User: The target is a TusE/DsrC/DsvC family sulfur relay protein from Thiofilum: MPSILQTVKRDNEGYLLNPDDWSETLMEQLATEQALVLSAEQRSIVLFIREYYEANATVPEARKLLKYMREQWGEDKGTRKYLYQLFPHGYAQQACKMAGMRKPLKLMLDV

The starting minibinder is: SEELKIQFERANDQFLFLLEENGFSNKHRLLAIDIHDEVEKEEPGSSFEKQINAMKKKVKKAEKKGKISEKQAKLMIKMLDKILKNN

Predicted structure:
């Protein structure tokens, strides 16, 4: 199956090197790479991260995403547990990557 | 205070990210959320250092109960120590 993923520059973990290469078509192909068809709620989260980035030039903190989730779906679904149930392989590796972000290095600490 | 609550939440978000980057599964991330919530409930108003140390104790308890391996527990504690130093 031909994909536009081969035409964009990505790091060794598959994050886009240039967030401006992102499109909704690319979002769906990144999800398919992980064997995922985005549900309405998963899609809403990825698009929120993208819109936040386009407005603020940064990836939102989880606290801001959880507020958005609470506003959309209520208190029971605006939790870190619900977020990690929607993206069980990781907020960064799934949601941020599918939003066309670079790897979010500001959250990293050396271990 | 509200500042301490936000600091502790952000620390747990850093912990969750480190678990993701070091190959831990979703069950470990969900465990970390549970541990954070337990400490927040049990230790309201405690200092950041006391809250992180309480999380470390619960990680050791989870290891003794067989929920995580000894190697996993050591890595999780190292991550929490690093988080404490950076905040």
């Amino acid at each position: 199956m031909p994909s536009i993923l081969q035409t964009v520059k990505r790091d060794n973990e598959g994050y886009l090197l240039n967030p401006d290469d992102w499109s909704e078509t690319l979002m769906e192909q990144l999800a398919t790479e992980q064997a995922l068809v985005l549900s309405a709620e998963q899609r809403s989260i990825v698009l929120f991260i993208r819109e936040y980035y386009e407005a603020n030039a940064t990836v939102p903190e989880a606290r801001k995403l959880l507020k958005y989730m609470r506003e959309q779906w209520g208190e029971d679904k605006g939790t870190r547990k619900y977020l990690y149930q929607l993206f069980p392989h990781g907020y960064a590796q799934q949601a941020c990557k599918m939003a066309g972000m670079r790897k979010p290095l500001k959250l990293m600490l050396d271990v | 205070s509200e500042e301490l609550k936000i600091q502790f939440e952000r620390a747990n978000d850093q912990f969750l990210f480190l678990l993701e980057e070091n190959g831990f599964s979703n069950k470990h991330r969900l465990l970390a959320i549970d541990i954070h919530d337990e400490v927040e409930k049990e230790e309201p108003g405690s200092s950041f250092e006391k809250q992180i140390n309480a999380m470390k104790k619960k990680v050791k308890k989870a290891e003794k109960k067989g929920k995580i391996s000894e190697k996993q527990a050591k890595l999780m504690i190292k991550m929490l120590d690093k988080i404490l130093k950076n905040n």

Where do they meet?

Model: Binder helices 1, 2 and 4 face a site that includes the target's E61 and R63, its helical R80, K81 and Y84, its P88–Q93 loop, and its tail from K103 to V111. All structures and binding effects here come from computation, not observation.

User: What does R10E/D13N/L18I do?

Model: It is predicted to bind far more weakly, with no reliable placement on the target. In helix 1, R10 and D13 originally form salt bridges with target E61 and R80, while L18 touches target L109 and V111. Reversing one charge and removing another could explain the loss, though no mutation is tested alone.

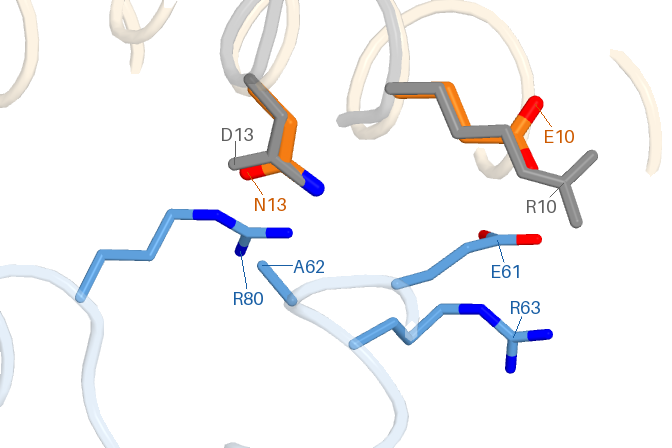
R10E and D13N are overlaid on the earlier pose near target E61, R63 and R80, with old side chains gray, new ones orange and target residues blue. The close-ups each come from a single predicted structure, whose polar contacts are dashed; the text goes by what most predictions agree on, which may be fewer bonds.

User: And K82Y, in helix 4?

Model: Predicted affinity hardly changes. Lysine lies against target L109 and D110, whereas tyrosine keeps only L109, so the ring offers no evident advantage. The starting design remains the template.

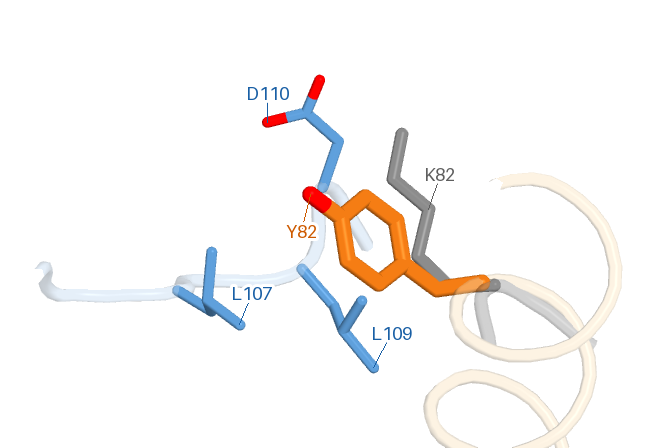
K82Y is shown with target L107, L109 and D110.

User: How about E9D/E20Q/I33P/K82R?

Model: This candidate scores far below the template, and its docking is uncertain. In the template, E20 in helix 1 hydrogen-bonds to the target's Y91–Q93 backbone, and I33 in helix 2 rests on target R80 and K81. Glutamine may suit that backbone less well, and proline may disrupt the helix.

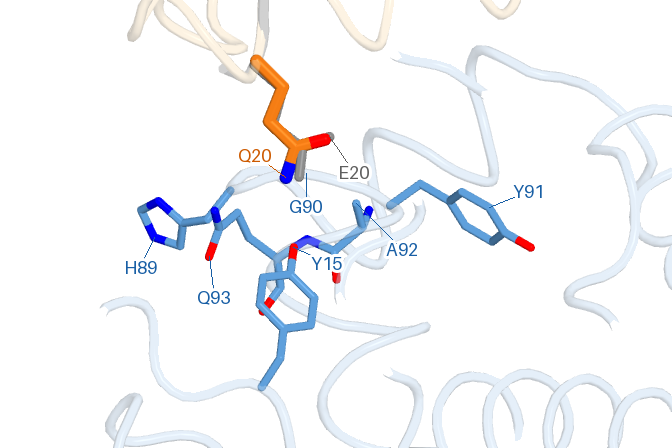
E20Q is superimposed on the earlier pose beside target Y15 and H89–Q93.

User: What about D13N/F17Y/R29E/D34R?

Model: It is expected to reduce affinity sharply, leaving no trustworthy pose. The template pairs D13 with target R80 and D34 with target K81. Neutralizing one acid and turning the other positive plausibly spoils both pairings, but F17Y and R29E may also contribute.

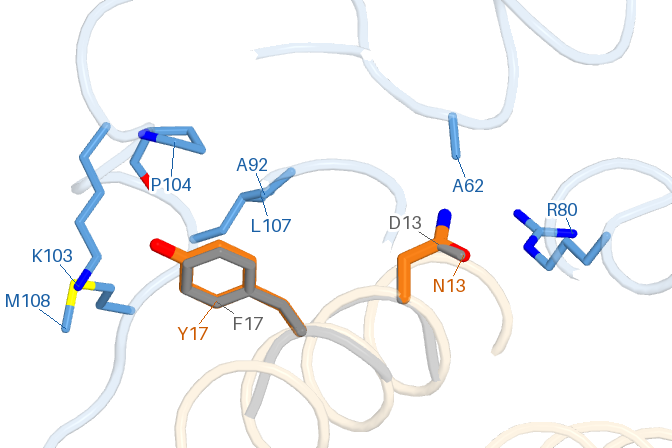
F17Y and D13N are laid over the earlier pose near target R80, A92, P104, L107 and M108.

User: And R29L alone?

Model: It is predicted to bind more tightly and becomes the template. In helix 2, arginine touches target Y84 and hydrogen-bonds to the target's P88 backbone. Leucine keeps the Y84 contact, while binder N26 picks up a bond to P88. A compact nonpolar side chain probably suits the aromatic ring.

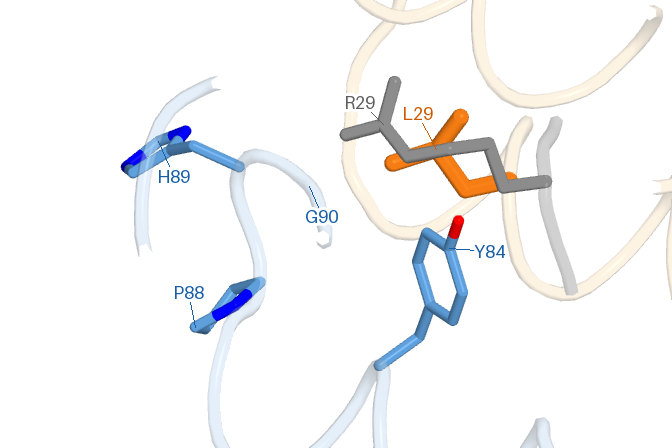
R29L appears beside target Y84, P88, H89 and G90.

User: What does E9Q/L18P/L29I/I33L do?

Model: It is predicted to diminish binding greatly. I29 and L33 retain their predecessors' partners, including target Y84, while P18 loses only a marginal touch on target L109. Those contacts explain little, so I suspect the proline strains helix 1.

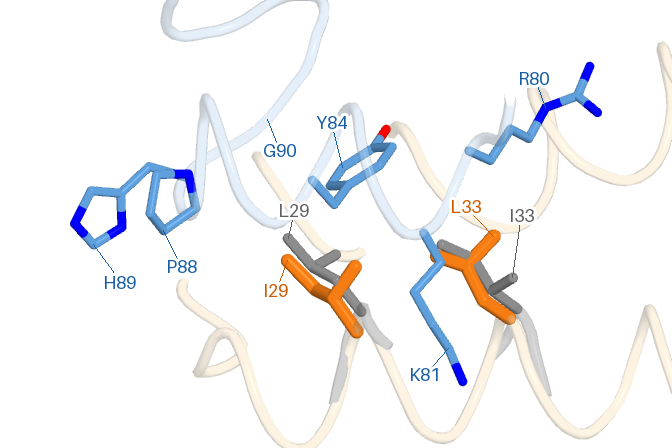
I33L and L29I are drawn with target R80, K81, Y84 and P88.

User: And Q7K/G23H/S46K?

Model: This set is expected to enhance affinity and is carried forward. Position 7 in helix 1 and loop positions 23 and 46 make no lasting target contact before or after. Elsewhere, binder Q14 gains contact with target V111, and binder E20 with target Y84, but the cause is unclear.

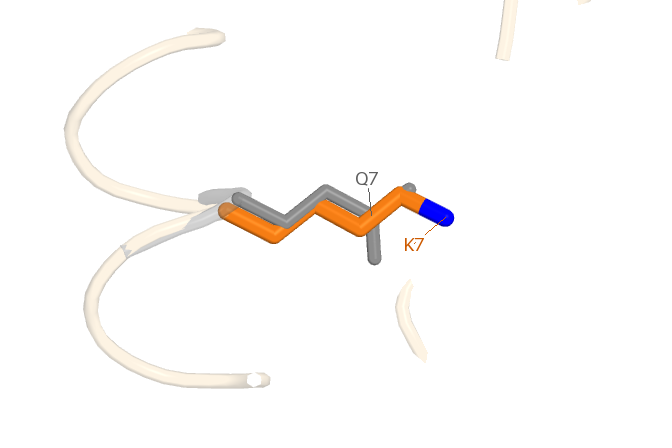
Q7K is shown with no target residue near enough to draw.

User: How does N26Q fare?

Model: It scores about level with the template, which stays. In helix 2, the longer amide keeps the bond to the target's Y84 backbone and still touches target P88, but gives up the P88 hydrogen bond, apparently at little cost.

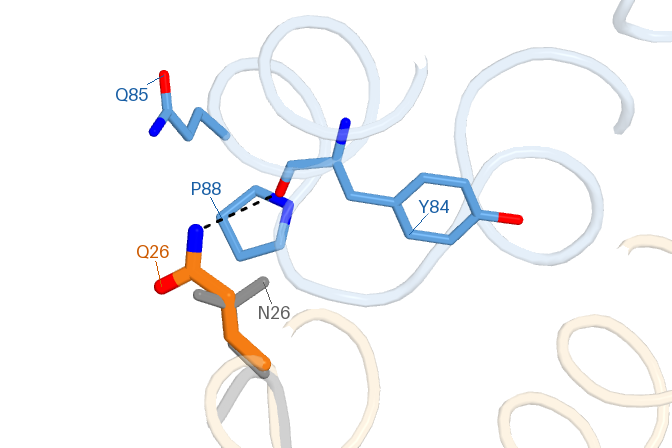
N26Q is shown beside target Y84, Q85 and P88.

User: What about L30Y, in the same helix?

Model: It is predicted to bind more weakly. Leucine rests on target K81, and tyrosine reaches target Y84 too, while binder Q14 loses target V111. The bulkier ring may nudge the interface out of place.

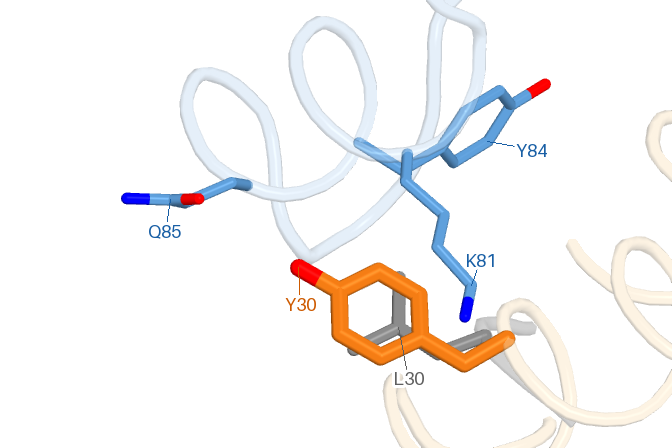
L30Y is drawn with target K81, Y84 and Q85.

User: And F17L, in helix 1?

Model: Binding is predicted to stay about the same, so F17 remains. Phenylalanine touches target Y91, A92, L107 and M108, and leucine keeps the latter two. Nonpolar contact with the tail may be enough here.

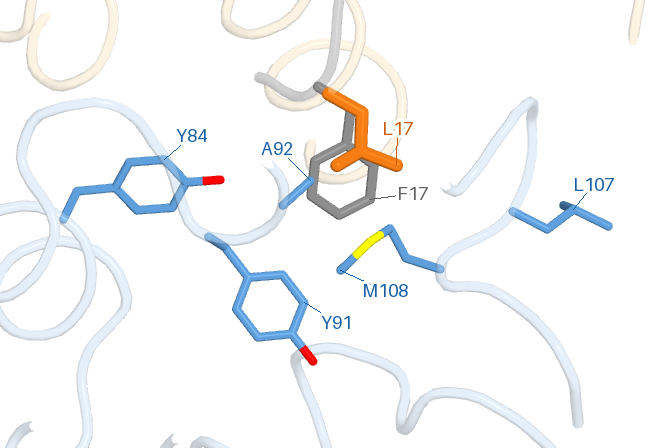
F17L appears among target Y84, Y91, A92, L107 and M108.

User: What does E21N/N22K/N26Q/H36Y do?

Model: It is predicted to boost binding and becomes the template. In helix 1, E21 pairs with target K103 but sits near the like charge of target E13. N21 hydrogen-bonds to K103 and touches target M108, plausibly easing that repulsion. K22 newly reaches target V111, Y36 makes no steady contact, and binder E9 gains a salt bridge with target R80. N26Q alone makes little difference, and the others are not separated.

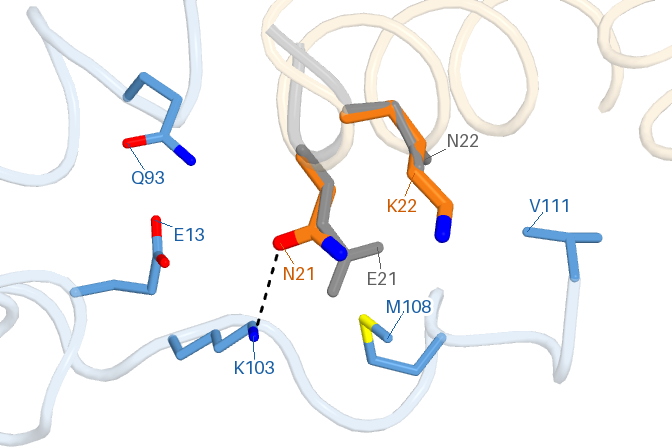
E21N and N22K are shown with target E13, K103, M108 and V111.

User: What if Q26N restores the asparagine?

Model: Expected affinity is essentially unchanged, and Q26 stays. The hydrogen bond to the target's P88 backbone returns, again suggesting that either amide serves.

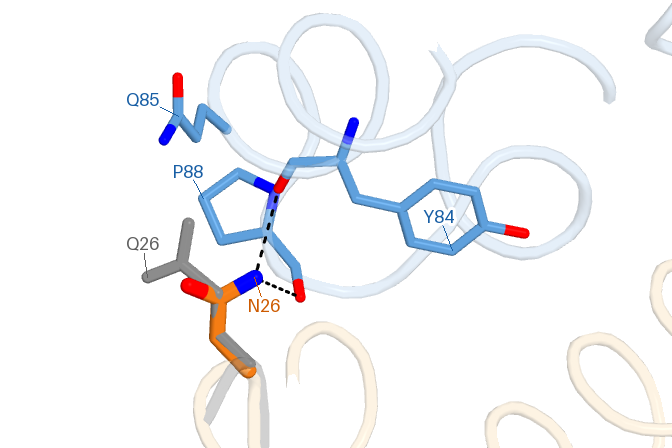
Q26N is drawn beside target Y84, Q85 and P88.

User: And I83L, in helix 4?

Model: It scores much like the template and is not kept. Isoleucine only grazes target L109 and leucine makes no persistent contact, so this position seems peripheral.

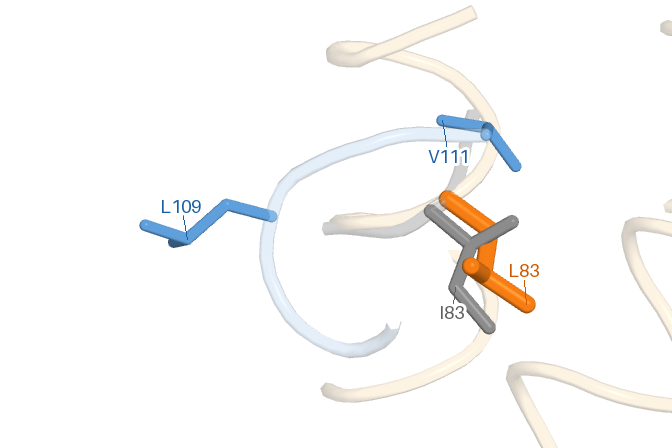
I83L is shown with target L109 and V111.

User: How about R10N/N21W/K22Y?

Model: This candidate is expected to reduce affinity greatly. N10 loses the salt bridge to target E61, W21 spreads across target Y15, Q93, K103, P104 and K106, and Y22 bonds to the target's L109 backbone. The binder shifts, and its F17 leaves target L107, perhaps because the large rings do not fit the previous pose.

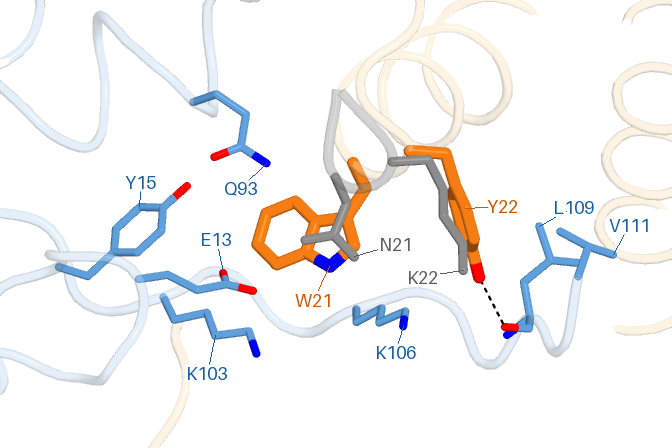
N21W and K22Y appear near target Y15, Q93, K103, K106 and L109.

User: And R10Q/F17Y/N21D/Q26R?

Model: It scores below the template. Q10 trades the salt bridge with target E61 for a hydrogen bond, and R26 loses the bond to the target's Y84 backbone. D21 pairs with target K103 but brings negative charge back near target E13. These changes may outweigh Y17's new bond to the target's P104 backbone.

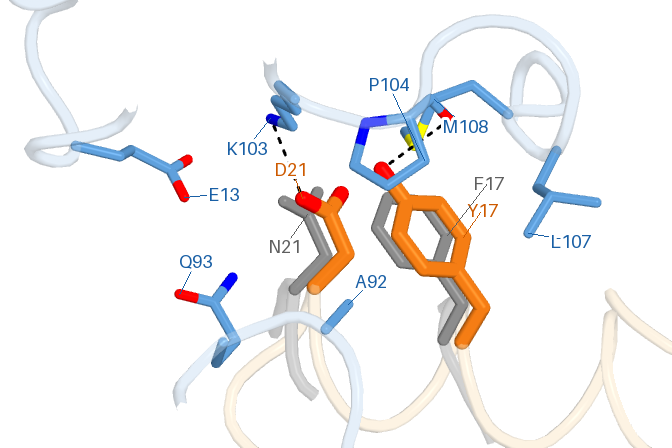
F17Y and N21D are drawn with target E13, K103, P104, L107 and M108.

User: What does L29R/L75P/K78N/K82Q do?

Model: It is predicted to diminish binding. R29 regains the target's P88 backbone, but it reverses a mutation that scores well alone. In helix 4, N78 lets go of target V111, and Q82 loses target L109, D110 and V111. Proline at 75 may also distort that helix.

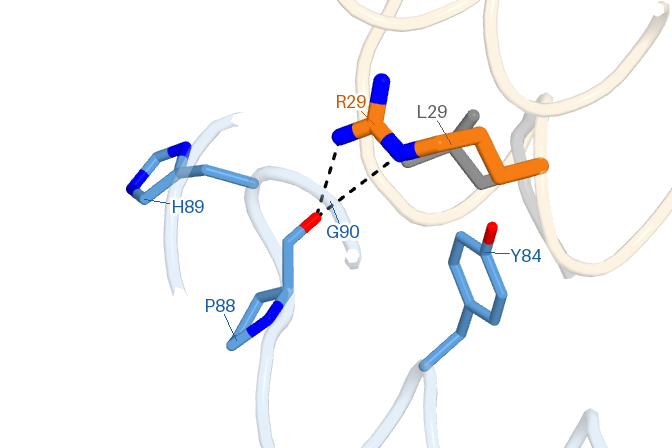
L29R is shown beside target Y84, P88, H89 and G90.

User: Which design is best overall?

Model: The one carrying Q7K/E21N/N22K/G23H/N26Q/R29L/H36Y/S46K, which is predicted to bind far more tightly than the start, with a confidently modelled interface.

Its sequence is: SEELKIKFERANDQFLFLLENKHFSQKHLLLAIDIYDEVEKEEPGKSFEKQINAMKKKVKKAEKKGKISEKQAKLMIKMLDKILKNN

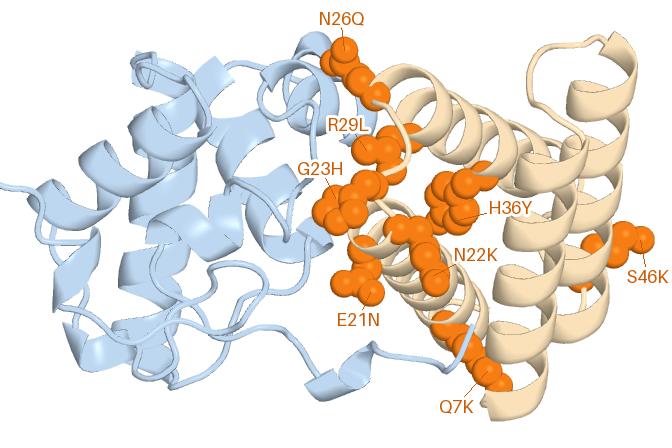
The final complex shows the target in pale blue, the binder in pale orange and the mutated side chains as orange spheres.

User: What does this target want from a binder?

Model: The predictions favor matched charges beside nonpolar packing. Binder R10 pairs with target E61, E9 and D13 with target R80, and D34 with target K81. Binder E20 bonds to the target's Y91–Q93 backbone. The importance of these residues is inferred from contacts and combined mutations.

Target Y84 is covered by binder L16, L29 and I33, with leucine preferred over arginine at 29. The target's tail takes phenylalanine or leucine at binder position 17, with L18, M79 and lysines 22, 78 and 82 alongside. Either amide works at 26, and neutral asparagine seems to suit 21, between opposite target charges.

The predictions argue against tyrosine at 30 and, less directly, against large rings at 21 and 22, prolines within helices, and removing or reversing the charges at 10, 13 and 34.